# Design review: a minibinder against a DUF937 domain-containing protein

The target is a DUF937 domain-containing protein from Planctomycetota, possibly a single domain of it.

Target sequence: MDILGEILKQVIQGAGAQPAPAPQQRQPQQPPAGMPSPGDLNDILTQIFGGGSASKLPDVVRQFEEKGMREQVDSWVRTGPNKPVDRRQIEDVFGQRELEQIAKPRGIDREQLAEVLSRYIPKIIDELTPQGQIAGRR

Starting binder: PRKRRRRAALAAHGLANNVNFTIRLVMLADMVMEEADRRLGLSEEERDDVEDEVFDLVFDYLRSQ

Predicted starting complex, target first:
């Protein structure tokens, strides 16, 4: 309990930046070149799902299904463990050109963006499907 | 079990379709889990229990904002 609360405070303050116990030389660490910042990732994910109303959620799910990942989508929407997707599958779903168009203006590496999306999209779809259903899917 | 409980918590507070809250919840919980795993060296069994605690902690934090 206390350790998790301390970790949360650390994460909120610096997104996991290395603490610098030396009092005089603290500079925030920047993410590695080409990696999305948390703010960039939040904006990108919100855009992918169609803004605050999640208006594109059915379209996103359909794109995964069209690329042969129905079992993965089913696992995210239903109860039980989520089946993973990898970077290449993300590139298949969204298109390498389209990912580049999202990544380039932000200075993000396209492959790193796809890797990070593969981590978060299953979890987000899981949480956005509270009734185990997606409108228009069935 | 875990998904049903989490989904019920979101629905009870009117957050089930809130994309911004959901993205913040998922990302912050993941960051806390990464650091917890790094510090504590969690087994698979411990990770499941800690994930539940992290969800509750992050959920409560974000609601208080």

Every structure here and every statement about binding comes from computation, with no experimental measurement behind it.

## 1. I23V and V26I

In the binder's second helix, I23 rests against target N42, L45, T46 and I124, and V26 against target Y120, K123 and I124. The mutant is predicted to leave binding about the same and is not kept. V23 loses target T46 while I26 adds target E127, suggesting some freedom among small branched side chains.

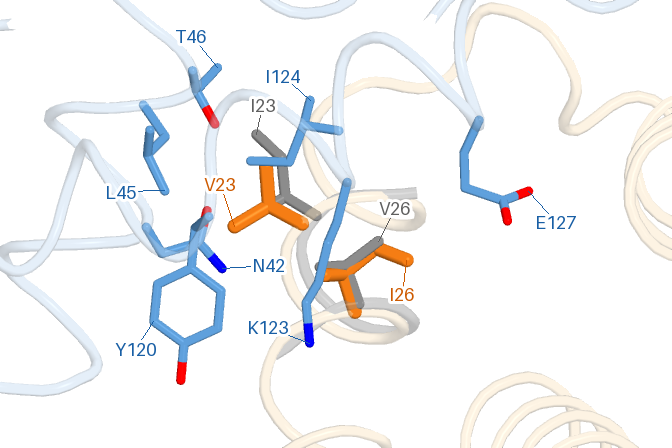
I23V and V26I near target N42, L45, Y120 and I124, with old side chains gray, new ones orange and target residues blue. The close-ups each come from a single predicted structure, whose polar contacts are dashed; the description keeps to bonds found in a majority of the models.

## 2. V19L, R24Q and A36I

Binder V19 contacts target G52, A54 and L128, while R24 grazes target N42 and A36 grazes target L4 and I7. By the model, binding is about as likely as before, so the starting design stands. L19 shifts to target T46, F49 and G52, I36 settles against target L4 and I7, and Q24 has no lasting partner. Losses at binder K3 and I23 may offset the added packing.

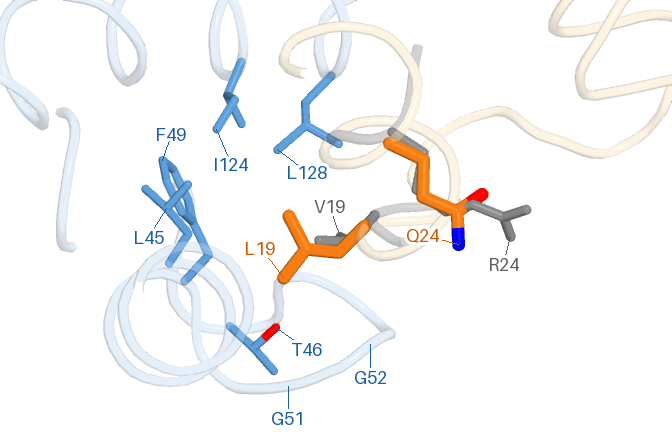
V19L and R24Q, with target T46, F49, G52 and L128.

## 3. R7K and E45D

R7, in the binder's first helix, hydrogen-bonds to the target backbone at W76, V77, D126 and T129 and forms a salt bridge with D126. Binder E45 has no stable contact. The pair is computed to be neutral and is dropped. K7 loses target W76 and V77 but keeps D126 and T129, which appears sufficient.

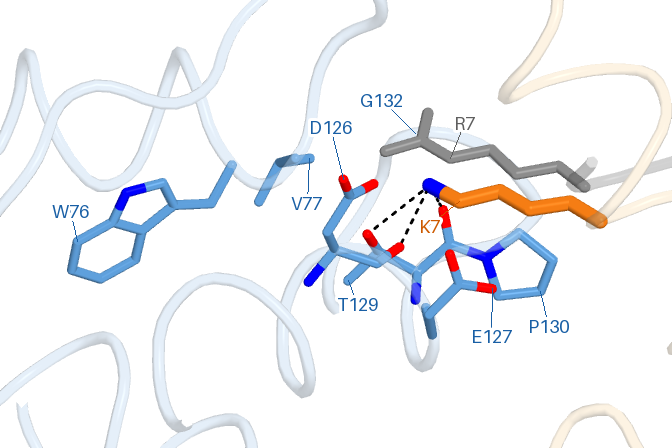
R7K beside target W76, V77, D126 and T129.

## 4. I23S and M27Y

Binder I23 lies against target N42, L45, T46 and I124, and M27 against target P38, L41, N42 and Y120. Little change in binding is expected, and neither mutation is kept. S23 hydrogen-bonds to target N42 and still touches L45, while Y27 retains target P38 and Y120. The new bond and extra contacts from binder V19 may make up for lost packing.

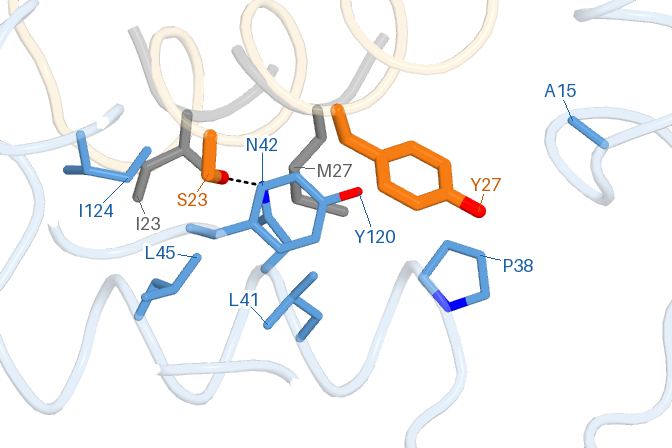
M27Y and I23S, with target P38, N42, L45 and Y120.

## 5. N17I and E34R

Binder loop residue N17 brushes target G52, L128 and P130, and E34 forms a salt bridge with target R119. The mutant is predicted to strengthen binding and becomes the best design so far. The mutated residues' contacts do not explain this: I17 remains marginal, and R34 puts a like charge beside target R119. The benefit may be indirect, as binder R6 pairs with target E127 and V19 gains contacts at target F49 and G52.

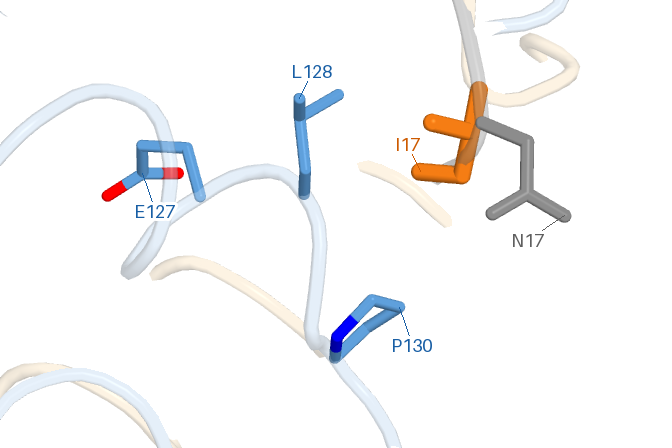
N17I near target E127, L128 and P130.

## 6. Y61A

Y61, in the binder's third helix, leans on target I12. Alanine is expected to hurt binding, so tyrosine stays. A61 scarcely reaches target L8 and I12, suggesting that this hydrophobic patch needs a larger side chain to cover it.

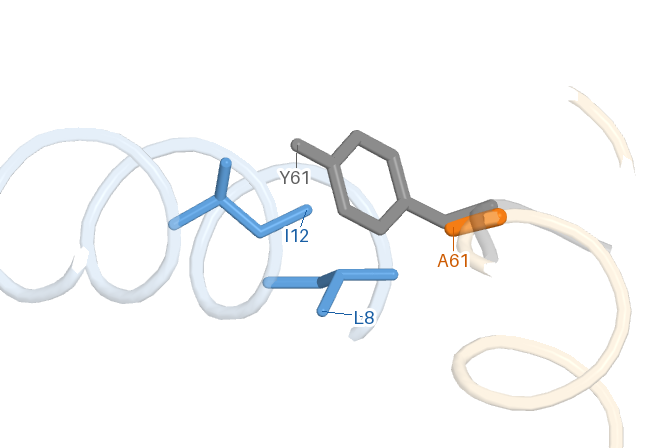
Y61A opposite target L8 and I12.

## 7. R4K and R34K

Binder R4 touches target T79, and R34 lies against target R119. Predicted binding is about level with the best design so far, and both arginines remain. K4 bonds to the target backbone at W76, V77, D126 and T129, while K34 preserves the like-charge pairing. Binder R7 loses its bond to the T129 backbone, so K4 may largely duplicate its role.

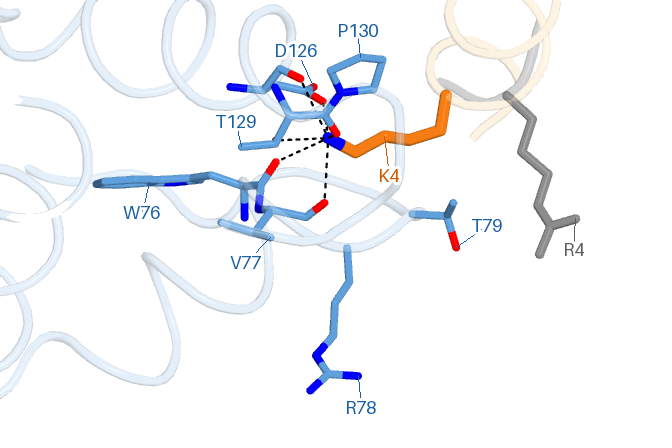
R4K among target W76, V77, T79, D126 and T129.

## 8. R7Y

In the best design so far, binder R7 hydrogen-bonds to target V77, T129 and P130. Tyrosine is expected neither to help nor to hurt, and is not adopted. Y7 simply rests on target P130, while binder K3 picks up bonds to target T129, possibly compensating.

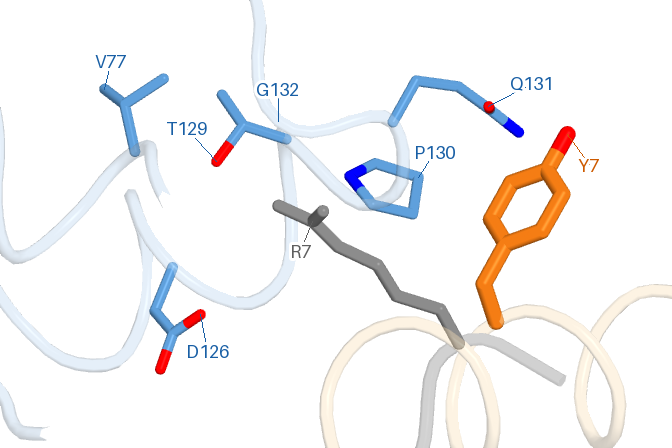
R7Y near target V77, T129 and P130.

## 9. T22Y, V26W and D30V

These positions line one face of the binder's second helix. T22 touches target E127 and L128, V26 touches target K123, I124 and E127, and D30 bonds to target R119 and Y120. By the model, the mutant is far less likely to bind, and it is rejected. No reliable bound arrangement emerges. Crowding by two large rings and the loss of a salt bridge are plausible causes that cannot be separated here.

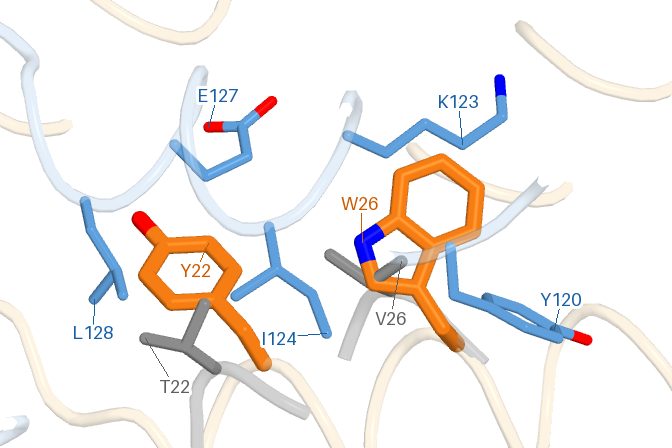
V26W and T22Y, with target Y120, K123, I124, E127 and L128.

## 10. V19I and Y61F

Binder V19 sits against target F49, G52, A54 and L128, and Y61 against target I12. The computed effect is neutral, and neither mutation carries forward. I19 adds target T46, and F61 covers target L8 and I12. Together with Y61A, this suggests that the ring matters more than the hydroxyl.

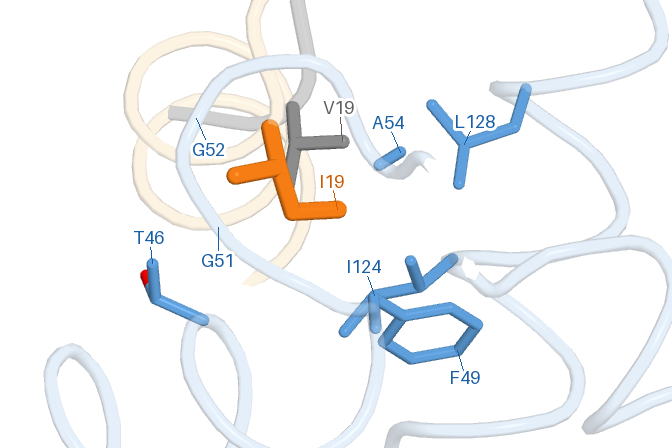
V19I among target T46, F49, G52, A54 and L128.

## 11. I17S, T22I and A29R

Binder I17 skims target G52 and L128, T22 meets target E127 and L128, and A29 has no regular partner. The mutations are predicted to improve binding, and all three are kept. S17 stays peripheral, I22 extends to target I124, and R29 forms a salt bridge with target E127. Both hydrophobic packing and charge pairing could contribute, though neither is isolated.

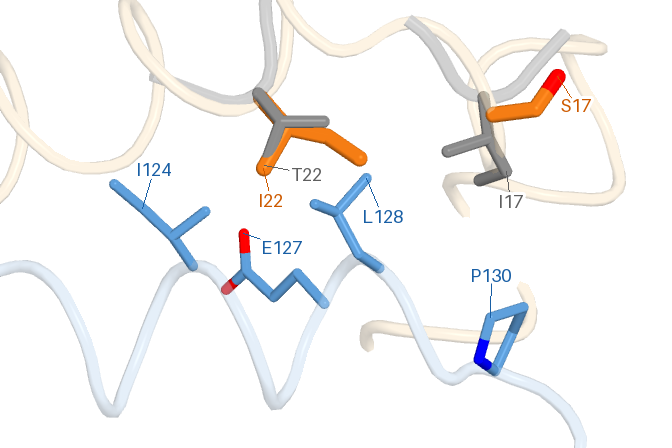
T22I and I17S near target I124, E127, L128 and P130.

## 12. D48L and E53R

In the binder's third helix, D48 makes no sustained contact and E53 touches target L4. This mutant is computed to be favorable and becomes the best design so far. R53 keeps target L4 and gains a salt bridge with target D2, while L48 remains unengaged. Placing a base near that acid is the likeliest explanation, although the mutations are only tested together.

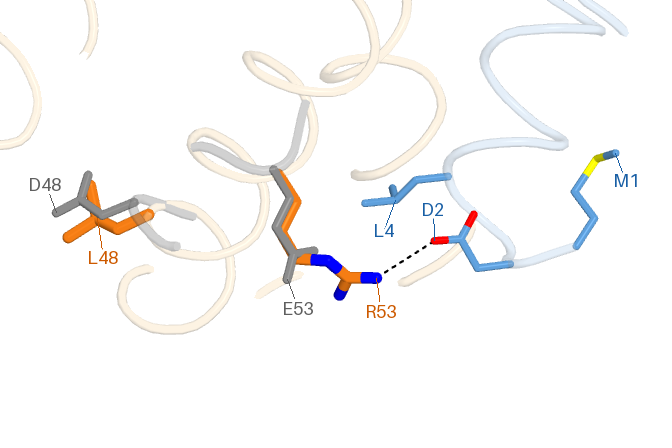
E53R and D48L, with target M1, D2 and L4.

## 13. K3L and V26W

Binder K3 hydrogen-bonds to target N82 and the backbone of S75, R78 and G80, and pairs with D126. Binder V26 contacts target Y120, K123 and I124. The mutant is predicted to impair binding severely and is discarded. The model cannot place it with confidence. Leucine cannot make lysine's polar bonds, and tryptophan also features in mutant 9, so either mutation could be responsible.

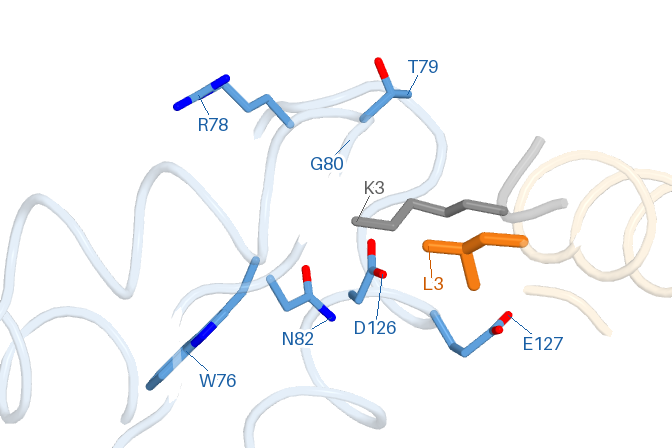
K3L, with target R78, T79, G80, N82 and D126.

## 14. M31I

Binder M31, in the second helix, touches target V11. Modelled binding is essentially unchanged, so methionine stays. I31 meets the same residue, suggesting that either hydrophobic side chain serves.

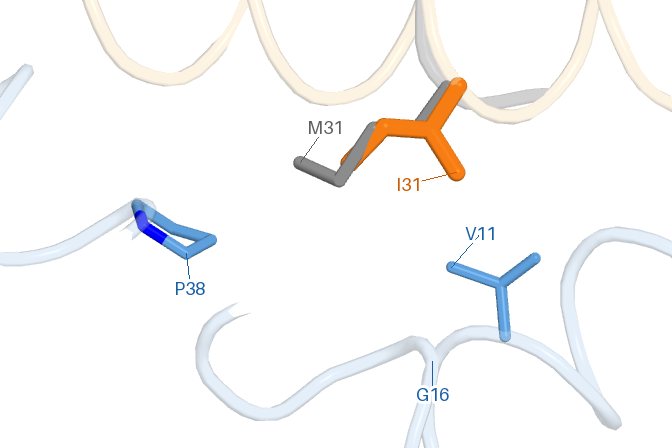
M31I near target V11, G16 and P38.

## 15. N20E and I22V

Binder N20 lightly contacts target N42 and T46, while I22 rests on target I124, E127 and L128. The model finds the mutant about as likely to bind, and it is set aside. E20 remains marginal. V22 loses target E127 but retains I124 and L128, which may be the contacts that count.

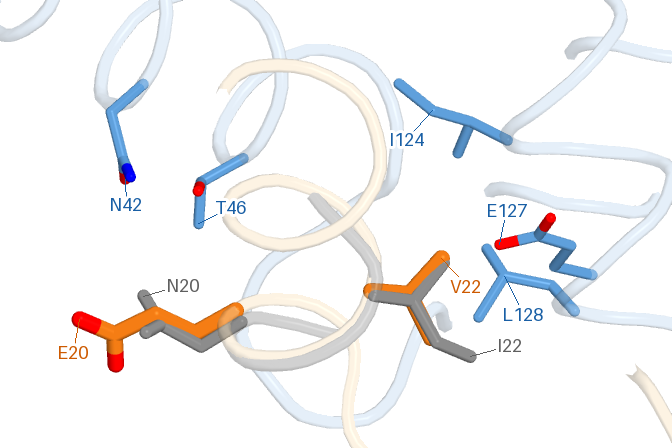
I22V and N20E, with target N42, T46, I124 and L128.

## 16. P1S

The binder's N-terminal P1 has no persistent target contact. Serine is expected to help binding and is carried forward. S1 only grazes target T79, and farther away binder N20 gains a hydrogen bond to target T46. These small changes offer no clear explanation.

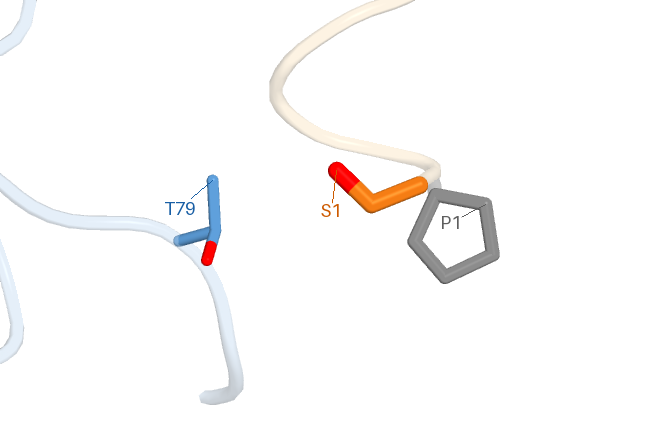
P1S beside target T79.

## 17. R6E, I23F and R34K

Binder R6 just reaches target E127, I23 fits against target N42, L45, T46 and I124, and R34 is near target R119. The combination is computed to be strongly unfavorable and is rejected. E6 brings an acid close to target E127, F23 adds target F49, and K34 stays by R119. Binder K3 loses its hold on target S75, R78 and T79. Repulsion or the bulky ring may shift the binder; R34K is less suspect, given mutant 7.

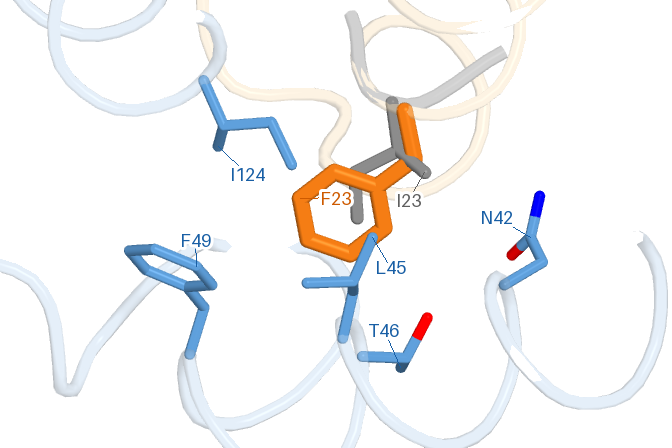
I23F among target N42, L45, T46, F49 and I124.

## 18. I23K

Binder I23 again starts against target N42, L45, T46 and I124. Lysine is predicted to weaken binding, so isoleucine remains. K23 keeps only target N42 and L45, and binder N20 loses its bond to target T46. Since mutants carrying valine or serine here are tolerated, the likely problem is a long, charged side chain in a partly hydrophobic site.

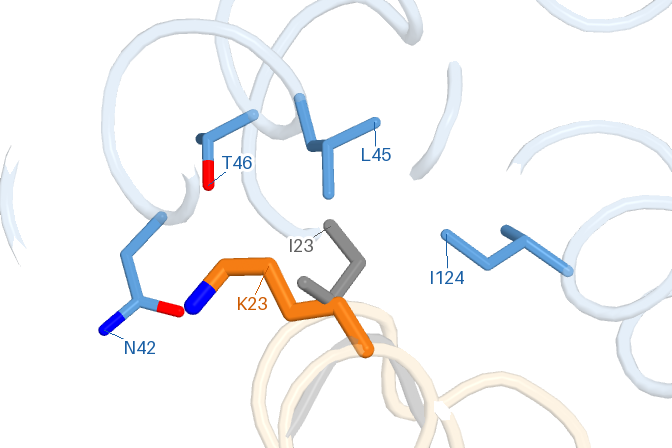
I23K, with target N42, L45, T46 and I124.

## 19. K3T and V50F

Binder K3 bonds to target S75, R78, G80, N82 and D126, while V50 touches target L4. The mutant is expected to hurt binding greatly and is not kept. T3 has no lasting contact and binder R7 loses target W76 and V77, whereas F50 still meets target L4. This points to loss of the lysine anchor, without excluding a cost from V50F.

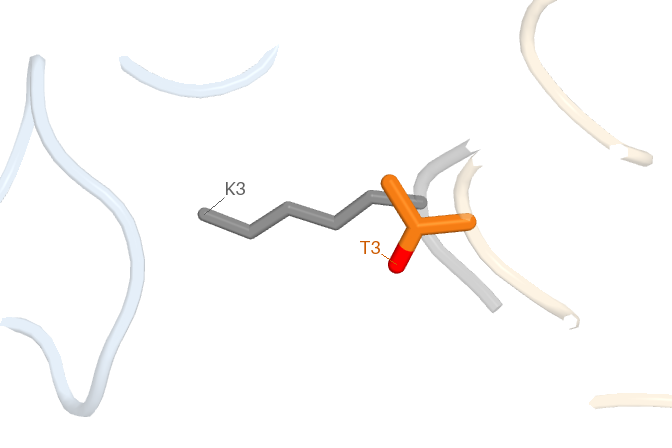
K3T, with the previous binder laid onto the new pose.

## What this target wants from a binder

The best design overall is mutant 16, which differs from the start by P1S, N17S, T22I, A29R, E34R, D48L and E53R. By the model, it is far more likely to bind than the starting design, and its interface is predicted with confidence.

Final binder: SRKRRRRAALAAHGLASNVNFIIRLVMLRDMVMREADRRLGLSEEERLDVEDRVFDLVFDYLRSQ

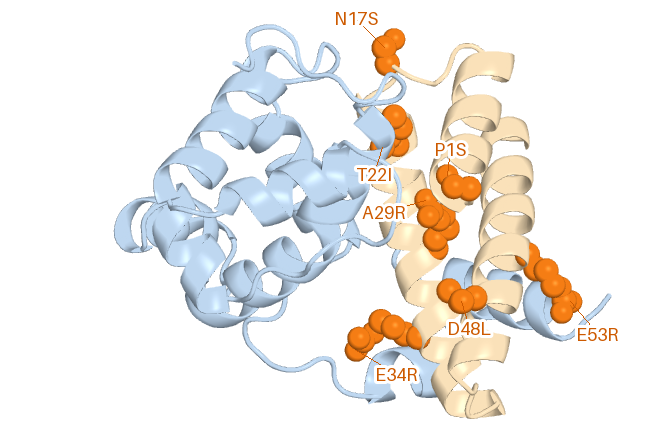
The final complex, with the target pale blue, the binder pale orange and side chains that differ from the start as orange spheres.

In the binder's first helix, the predictions favor lysine at position 3, bonding to the target's S75–N82 segment and D126. Both mutants that replace it fare far worse, although each carries a second mutation. Position 7 is more permissive, accepting arginine, lysine or tyrosine.

The second helix carries the center of the modelled interface. Compact hydrophobic side chains are favored at binder positions 19, 22, 23 and 26, facing the target surface around L45, G52, I124 and L128. Complementary charges flank them, with binder R29 at target E127 and binder D30 at target R119. A salt bridge from position 34 appears dispensable.

Along the target's N-terminal helix, the predictions favor hydrophobic cover for L4, I7, L8, V11 and I12, supplied by binder positions 28, 31, 32, 50, 54 and 57 and an aromatic ring at 61. A positive charge at binder position 53 suits target D2.

The predictions argue directly against lysine at binder position 23 and alanine at 61. Combined mutants also advise against large aromatics at 22, 23 or 26, an acid at 6, and removal of K3 or D30.